Let's begin with the surface the binder covers on our target, an AFP-like domain-containing protein from the Terrabacteria group. It is a patch of short helices and loops, with methionines, a leucine, a proline and a tyrosine surrounded by charged side chains. Every structure and every effect on binding here comes from a computer prediction, so treat them as plausible estimates that nobody has measured.

The target: MVEASLGHGRKEPPGSECNTAAIARKSLFAVKDIPMGTMLTEDLIAIKRPGTGLPPAMRPYLVRRILRVDVTAGSVMGMEMFD

The starting design, a 94-residue minibinder: MARRLISYLEELARIFPNDKVIRQLAEKIIKLLEKFIRNNGRLSKSEIRRLIDYLNMLLEYFDEYPEEFENYPELVAKIRKSIKKVKAELRALL

Predicted structure:
Amino acid sequence: MVEASLGHGRKEPPGSECNTAAIARKSLFAVKDIPMGTMLTEDLIAIKRPGTGLPPAMRPYLVRRILRVDVTAGSVMGMEMFD
Amino acid sequence: MARRLISYLEELARIFPNDKVIRQLAEKIIKLLEKFIRNNGRLSKSEIRRLIDYLNMLLEYFDEYPEEFENYPELVAKIRKSIKKVKAELRALL
Repeated sequence: MVEASLGHGRKEPPGSECNTAAIARKSLFAVKDIPMGTMLTEDLIAIKRPGTGLPPAMRPYLVRRILRVDVTAGSVMGMEMFD
Repeated sequence: MARRLISYLEELARIFPNDKVIRQLAEKIIKLLEKFIRNNGRLSKSEIRRLIDYLNMLLEYFDEYPEEFENYPELVAKIRKSIKKVKAELRALL
């Protein structure tokens, strides 16, 4: 019966994966389907809840970047989509 | 200075292993900082601009979610200070 200490490892909540905070947050989303190779413009990016993705203040850094993957409408914007 | 920032970012990513934004930003920043060191403090101008953008994005993340980092104020302060110095060096190369 030595597994009790193994199951008691959680002293503090995980970072942004603590879902309560994520529900209140906003993040950047794709407005519509955007094919790979498209240069992002401001009108292709929306701010929505819940926010597990990039915060709205990062929007200026995404504009003019070129997508490396196809993105589906309503997808959360992530750093993996860019160089 | 760049090595110190790499070490801090590795620590940050270890503390928040389930934060996708932290993991991905740290990865992109560390890759470019390692290249910067290997190339004797040189990167292309496009790489410098990308690195500065990633550094600014991390600062924005700290500012937007201060409650997430409230238990690590010293690490965050060291990262902010290190970013300021690295950005100044990078801007001088543009």

The binder's second helix lies over target L54, M79 and E80. Its third runs from target D83 and R65, past Y61 and M58, to A57 and P55, and the residues just beyond it reach target R25. We compare each variant with the working design, the best so far.

## Variant 1: E60Y

E60Y makes predicted binding much weaker. The glutamate, on the binder's third helix, rests against target A57; with tyrosine there, the complex can't be modelled with confidence. Perhaps the ring is too bulky for this spot.

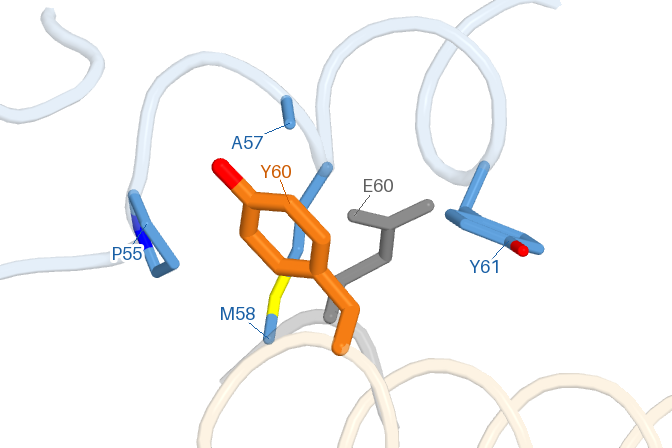
E60Y near target P55, A57, M58 and Y61, with the old side chain gray, the new one orange and the target's residues blue. These views use one predicted model apiece and draw its polar contacts as dashes; some don't hold up in repeat predictions, and the text doesn't count them.

## Variant 2: L25M+Y54E

With L25M+Y54E, predicted binding is weaker, and the binder's placement becomes uncertain. Both original residues lie against target M79, and the tyrosine also hydrogen-bonds to the backbone of target D83. A glutamate beside that aspartate may be repelled, though the methionine could also contribute.

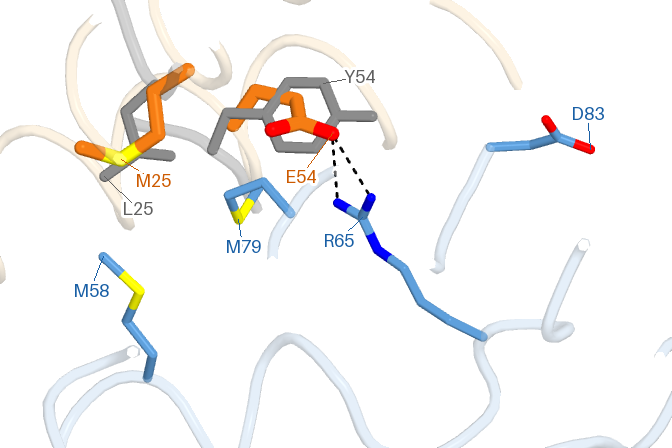
L25M+Y54E beside target M58, R65, M79 and D83.

## Variant 3: P17S+Y65H

P17S+Y65H gives stronger predicted binding. Binder position 17, in a loop, has no lasting target contact before or after. In another loop, histidine keeps the tyrosine's contacts with target R25 and P55 but drops its hydrogen bond to the backbone of target K26.

Nearby, the backbone of binder E64 gains a hydrogen bond to target R25. Binder R50 and M57 now reach target R65 and L62 respectively, while binder Q24 loses its hydrogen bond to target E80. The smaller ring may let the binder settle differently, but we can't separate the two substitutions. Both enter the working design.

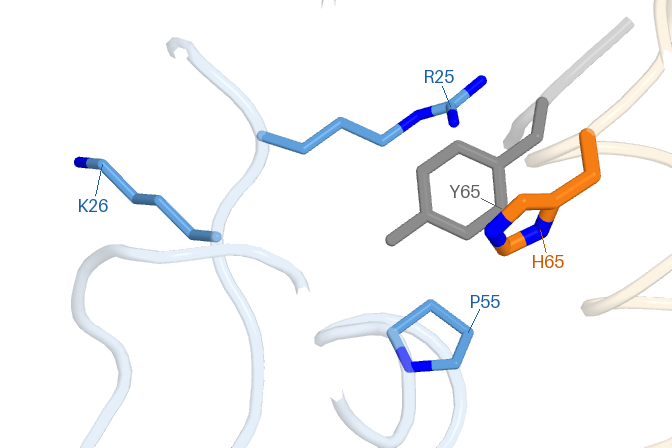
Y65H with target R25, K26 and P55.

## Variant 4: N56L+M57Y

Predicted binding falls sharply with N56L+M57Y, and no reliable complex emerges. Binder N56 touches target Y61, while binder M57 nestles among target M58, Y61, L62 and M79. A rigid ring may fit there less well than flexible methionine, although the leucine remains a suspect too.

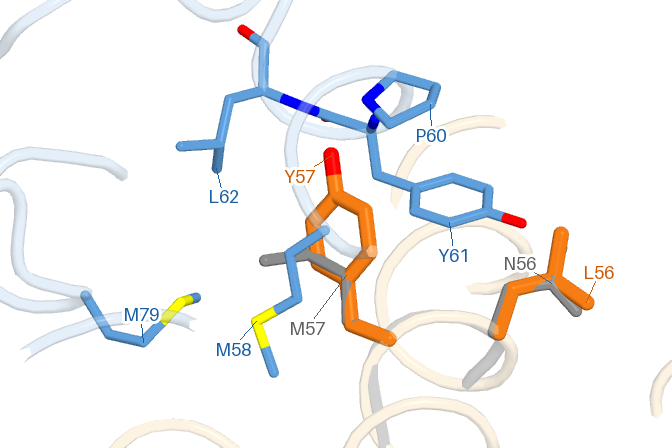
N56L+M57Y overlaid on the earlier pose, among target M58, P60, Y61, L62 and M79.

## Variant 5: Q24N

Q24N leaves predicted binding about the same. On the binder's second helix, asparagine touches target M79 and E80 just as glutamine does, so a shorter amide seems sufficient. We keep the glutamine.

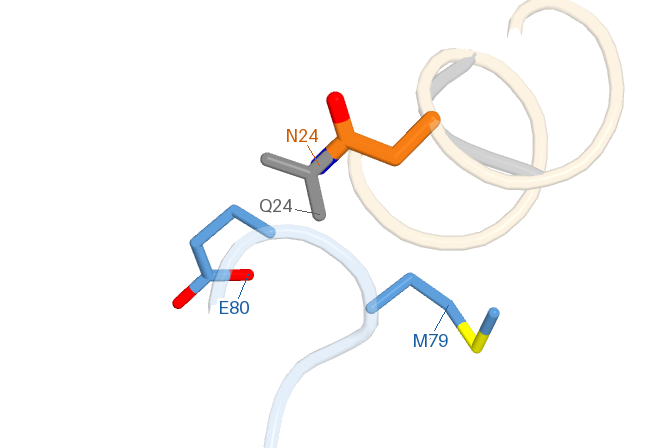
Q24N beside target M79 and E80, with the old binder overlaid on the new pose.

## Variant 6: N56K+E60R

For N56K+E60R, predicted binding is far weaker. Lysine still meets target Y61, but arginine only grazes that residue and target A57, where glutamate made firm contact. The binder shifts, and its L25 and K28 lose a contact and a hydrogen bond, respectively, with target M79. Two long, positive side chains may suit this nonpolar stretch poorly.

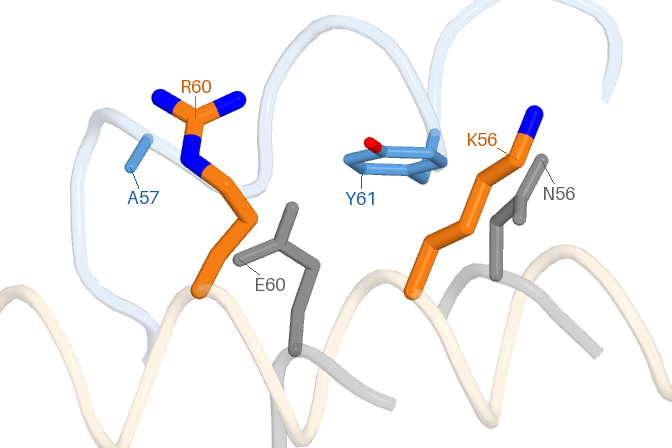
N56K+E60R next to target A57 and Y61.

## Variant 7: L25A+Y61W

L25A+Y61W also weakens predicted binding greatly, leaving the pose in doubt. Binder L25 covers target M79, and binder Y61 lies on target P55 and M58. Alanine could leave a gap, tryptophan could crowd its neighbours, or both.

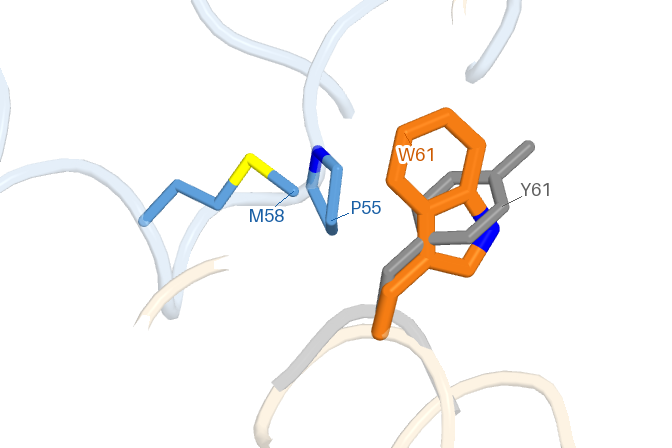
Y61W overlaid on the earlier pose, against target P55 and M58.

## Variant 8: Q24I

With Q24I alone, predicted binding is much weaker, and there is no dependable pose to inspect. The glutamine sits between target M79 and E80. Since asparagine is tolerated, I'd infer that this position favors a polar tip near that carboxylate, or dislikes branching close to the backbone.

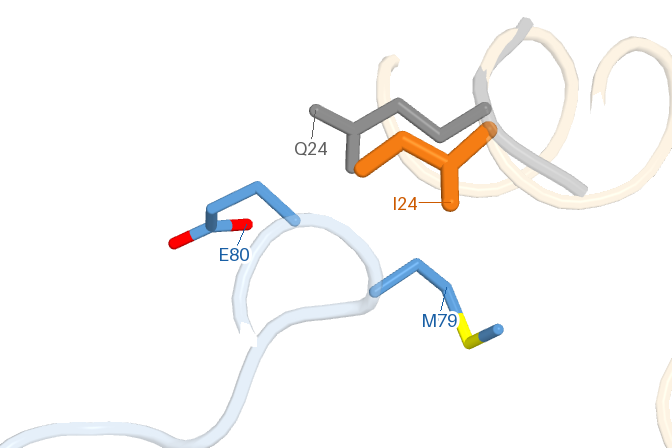
Q24I overlaid on the earlier pose, beside target M79 and E80.

## Variant 9: R50L+D53N

R50L+D53N brings a large drop in predicted binding and an unresolved pose. On the third helix, binder R50 touches target D83 and the like-charged R65. Binder D53 leans on target Y61 and forms a salt bridge with target R65. Neutral asparagine can't keep that charge pairing, which may explain the loss, though it isn't tested alone.

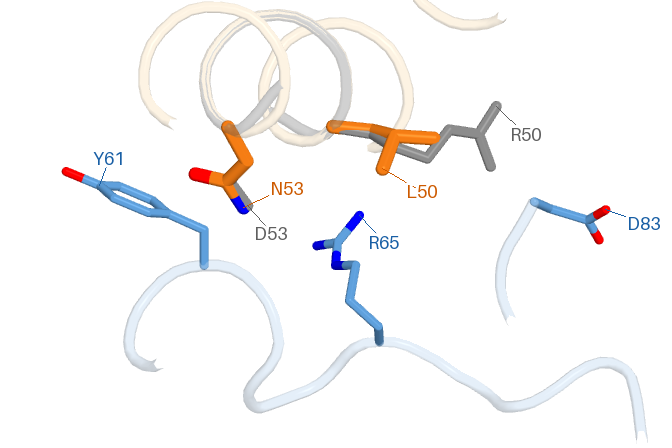
R50L+D53N overlaid on the earlier pose, near target Y61, R65 and D83.

## Variant 10: K28I+N56D

Predicted binding is far weaker for K28I+N56D, with no trustworthy placement. Binder K28, on the second helix, touches target M79 and D83 and hydrogen-bonds to the backbone of target M79 and F82. Isoleucine's side chain can't donate those bonds. The aspartate also puts a charge beside target Y61, so the cause may be shared.

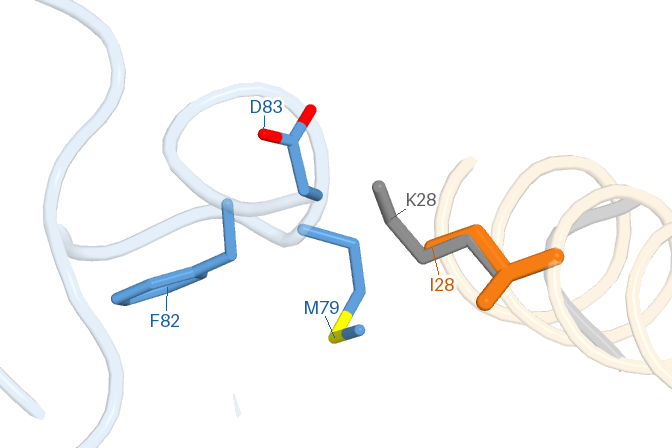
K28I overlaid on the earlier pose, by target M79, F82 and D83.

## Variant 11: E60K

E60K weakens predicted binding. Lysine touches target A57 just as glutamate does, so the contacts don't explain it. A positive charge may simply be less welcome here, which would also fit the variant carrying E60R.

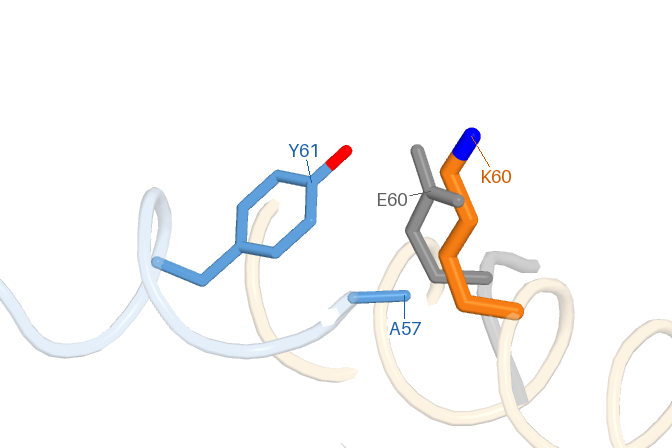
E60K beside target A57 and Y61.

## Variant 12: Q24L+K28E

Q24L+K28E lowers predicted binding steeply, and the modelled complex is unreliable. Leucine removes the amide beside target M79 and E80. Glutamate replaces lysine's hydrogen-bond donor with a negative charge facing the target's backbone oxygens and D83. Either could be costly.

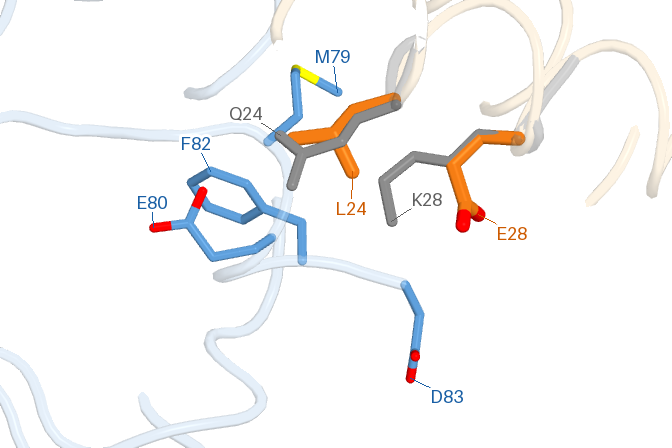
Q24L+K28E overlaid on the earlier pose, facing target M79, E80, F82 and D83.

## Variant 13: R50A+H65N

R50A+H65N makes little difference to predicted binding. Alanine leaves target D83 and only brushes target R65, while asparagine leaves target P55 and only brushes target R25. The binder shifts: its Q24 gains a hydrogen bond to the backbone of target E80, and its Y54 trades contact with target D83 for R65.

These gains may offset the losses. The arginine looks dispensable here, which adds suspicion to the earlier D53N. The working design stays as it is.

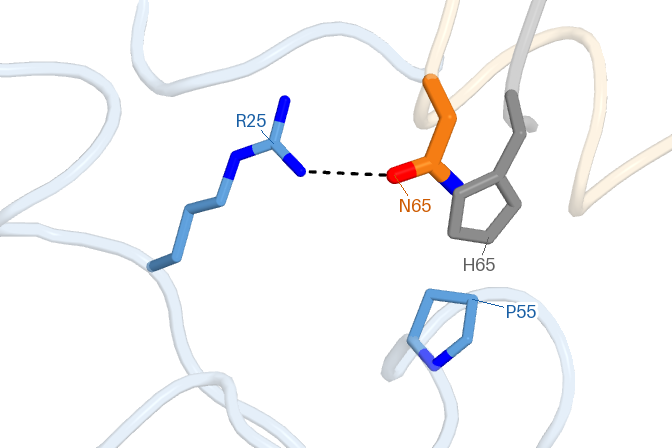
H65N near target R25 and P55.

## Variant 14: K28V+Y54M

With K28V+Y54M, predicted binding is much weaker and the pose uncertain. Both original side chains touch target M79 and D83 and hydrogen-bond to the target's backbone. Their replacements are nonpolar, and greasy contact probably can't stand in for those bonds.

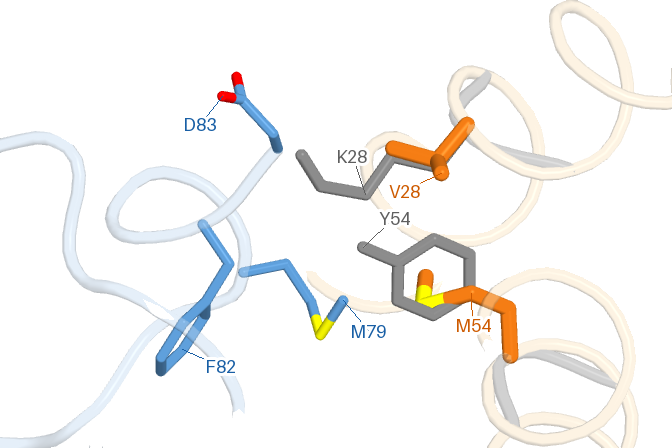
K28V+Y54M overlaid on the earlier pose, around target M79, F82 and D83.

## Variant 15: K28N+Y61V

K28N+Y61V cuts predicted binding heavily, again without a credible pose. Asparagine can donate hydrogen bonds, but it may be too short to reach the backbone of target M79 and F82 as lysine does. Valine, meanwhile, offers target P55 and M58 much less surface than tyrosine.

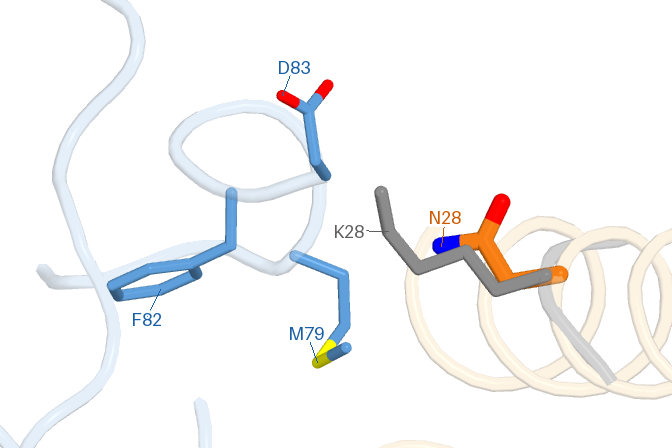
K28N overlaid on the earlier pose, near target M79, F82 and D83.

## Variant 16: K28R

Predicted binding is essentially unchanged by K28R. Arginine keeps both backbone hydrogen bonds and the contact with target M79, though it leaves target D83 and approaches the positive target R68. Binder M57 picks up target F82, and binder R50 loses touch with target R65. A long, positive donor seems to be what suits position 28. We keep the lysine.

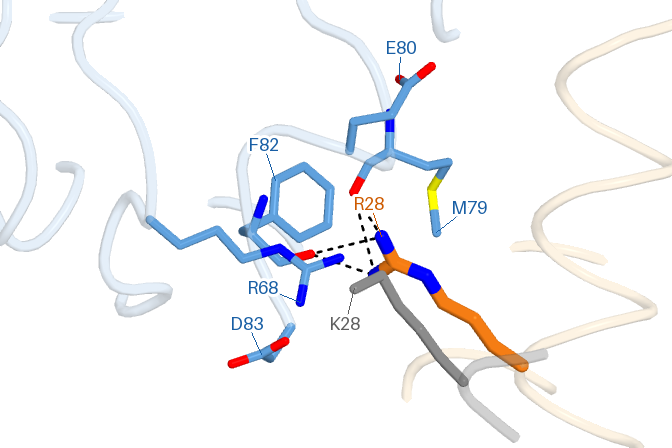
K28R among target R68, M79, E80, F82 and D83.

## Variant 17: L25F+E64R

L25F+E64R leaves predicted binding far weaker, with no convincing complex. Phenylalanine may be too large for leucine's place against target M79. Binder E64, on the third helix, touches target P55 and A57 and bonds through its backbone to target R25, which might repel an incoming arginine.

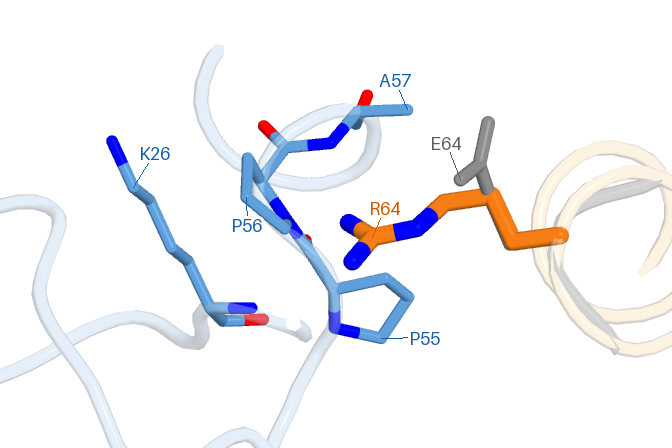
E64R overlaid on the earlier pose, by target K26, P55, P56 and A57.

## Variant 18: E60I

E60I makes predicted binding much stronger. Where glutamate touches only target A57, isoleucine reaches both A57 and Y61. Binder Q24 regains its hydrogen bond to target E80, while binder R50 and M57 lose their contacts with target R65 and L62.

A compact hydrophobic side chain plausibly covers this methyl group and ring without the cost of burying a charge or fitting a tyrosine. E60I joins the working design.

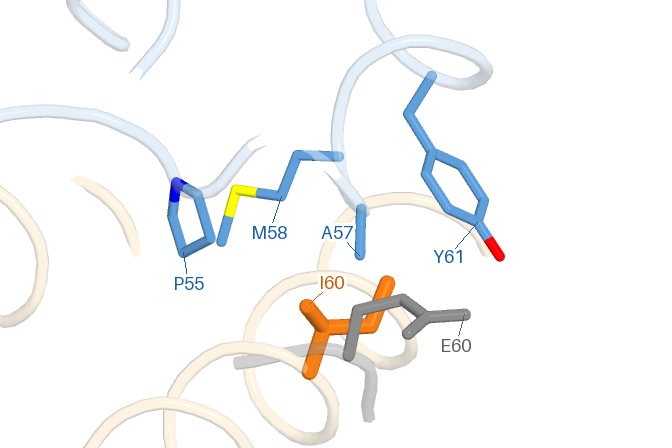
E60I with target P55, A57, M58 and Y61.

## Variant 19: H65E

With H65E, predicted binding is much weaker. Histidine rests against target R25, and glutamate forms a salt bridge with it instead. But target R25 loses both its hydrogen bond to the backbone of binder E64 and its salt bridge with binder E67, while binder Q24 adds a contact with target E80. The new bridge seems to displace more than it contributes, so we keep the histidine.

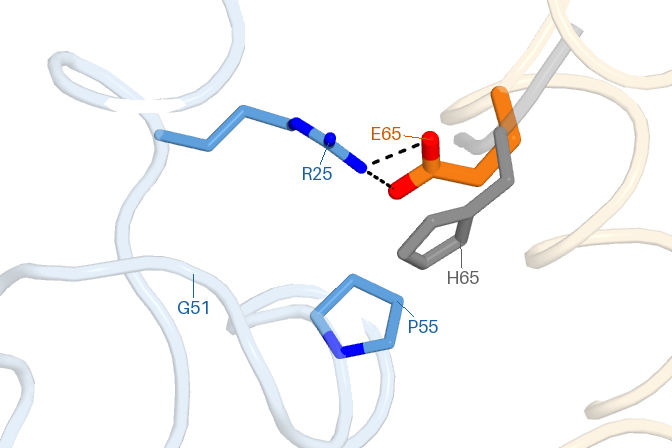
H65E near target R25, G51 and P55.

## What this target asks of a binder

The best design carries P17S+E60I+Y65H. Its interface is modelled with confidence, and its predicted binding is much stronger than the starting design's.

Its sequence: MARRLISYLEELARIFSNDKVIRQLAEKIIKLLEKFIRNNGRLSKSEIRRLIDYLNMLLIYFDEHPEEFENYPELVAKIRKSIKKVKAELRALL

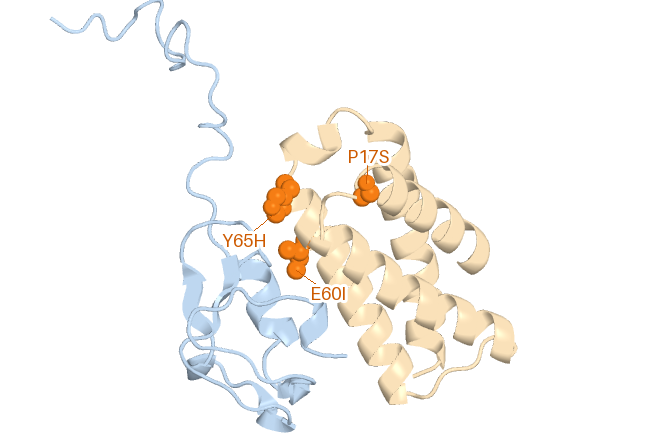
The final complex, with the target pale blue, the binder pale orange and the side chains that differ from the start as orange spheres.

The predictions favor a closely fitted nonpolar centre: binder L25 and M57 against target M79, binder Y61 over target P55 and M58, and a compact hydrophobe at binder position 60 across target A57 and Y61. The evidence is clearest at position 60, where single substitutions favor isoleucine over glutamate and disfavor lysine and tyrosine. The other central positions change only in pairs, so their preferences are less certain.

Around that centre, the predictions favor polar partners. Binder position 24 takes an amide near target E80, and position 28 takes lysine or arginine to reach the backbone of target M79 and F82. Binder D53 pairing with target R65, and binder Y54 bonding to the backbone of target D83, also look worth keeping.

They argue against bulkier rings in the centre, short or nonpolar residues at binder position 28, and a glutamate at position 65, which appears to disturb the hold that binder E64 and E67 already have on target R25.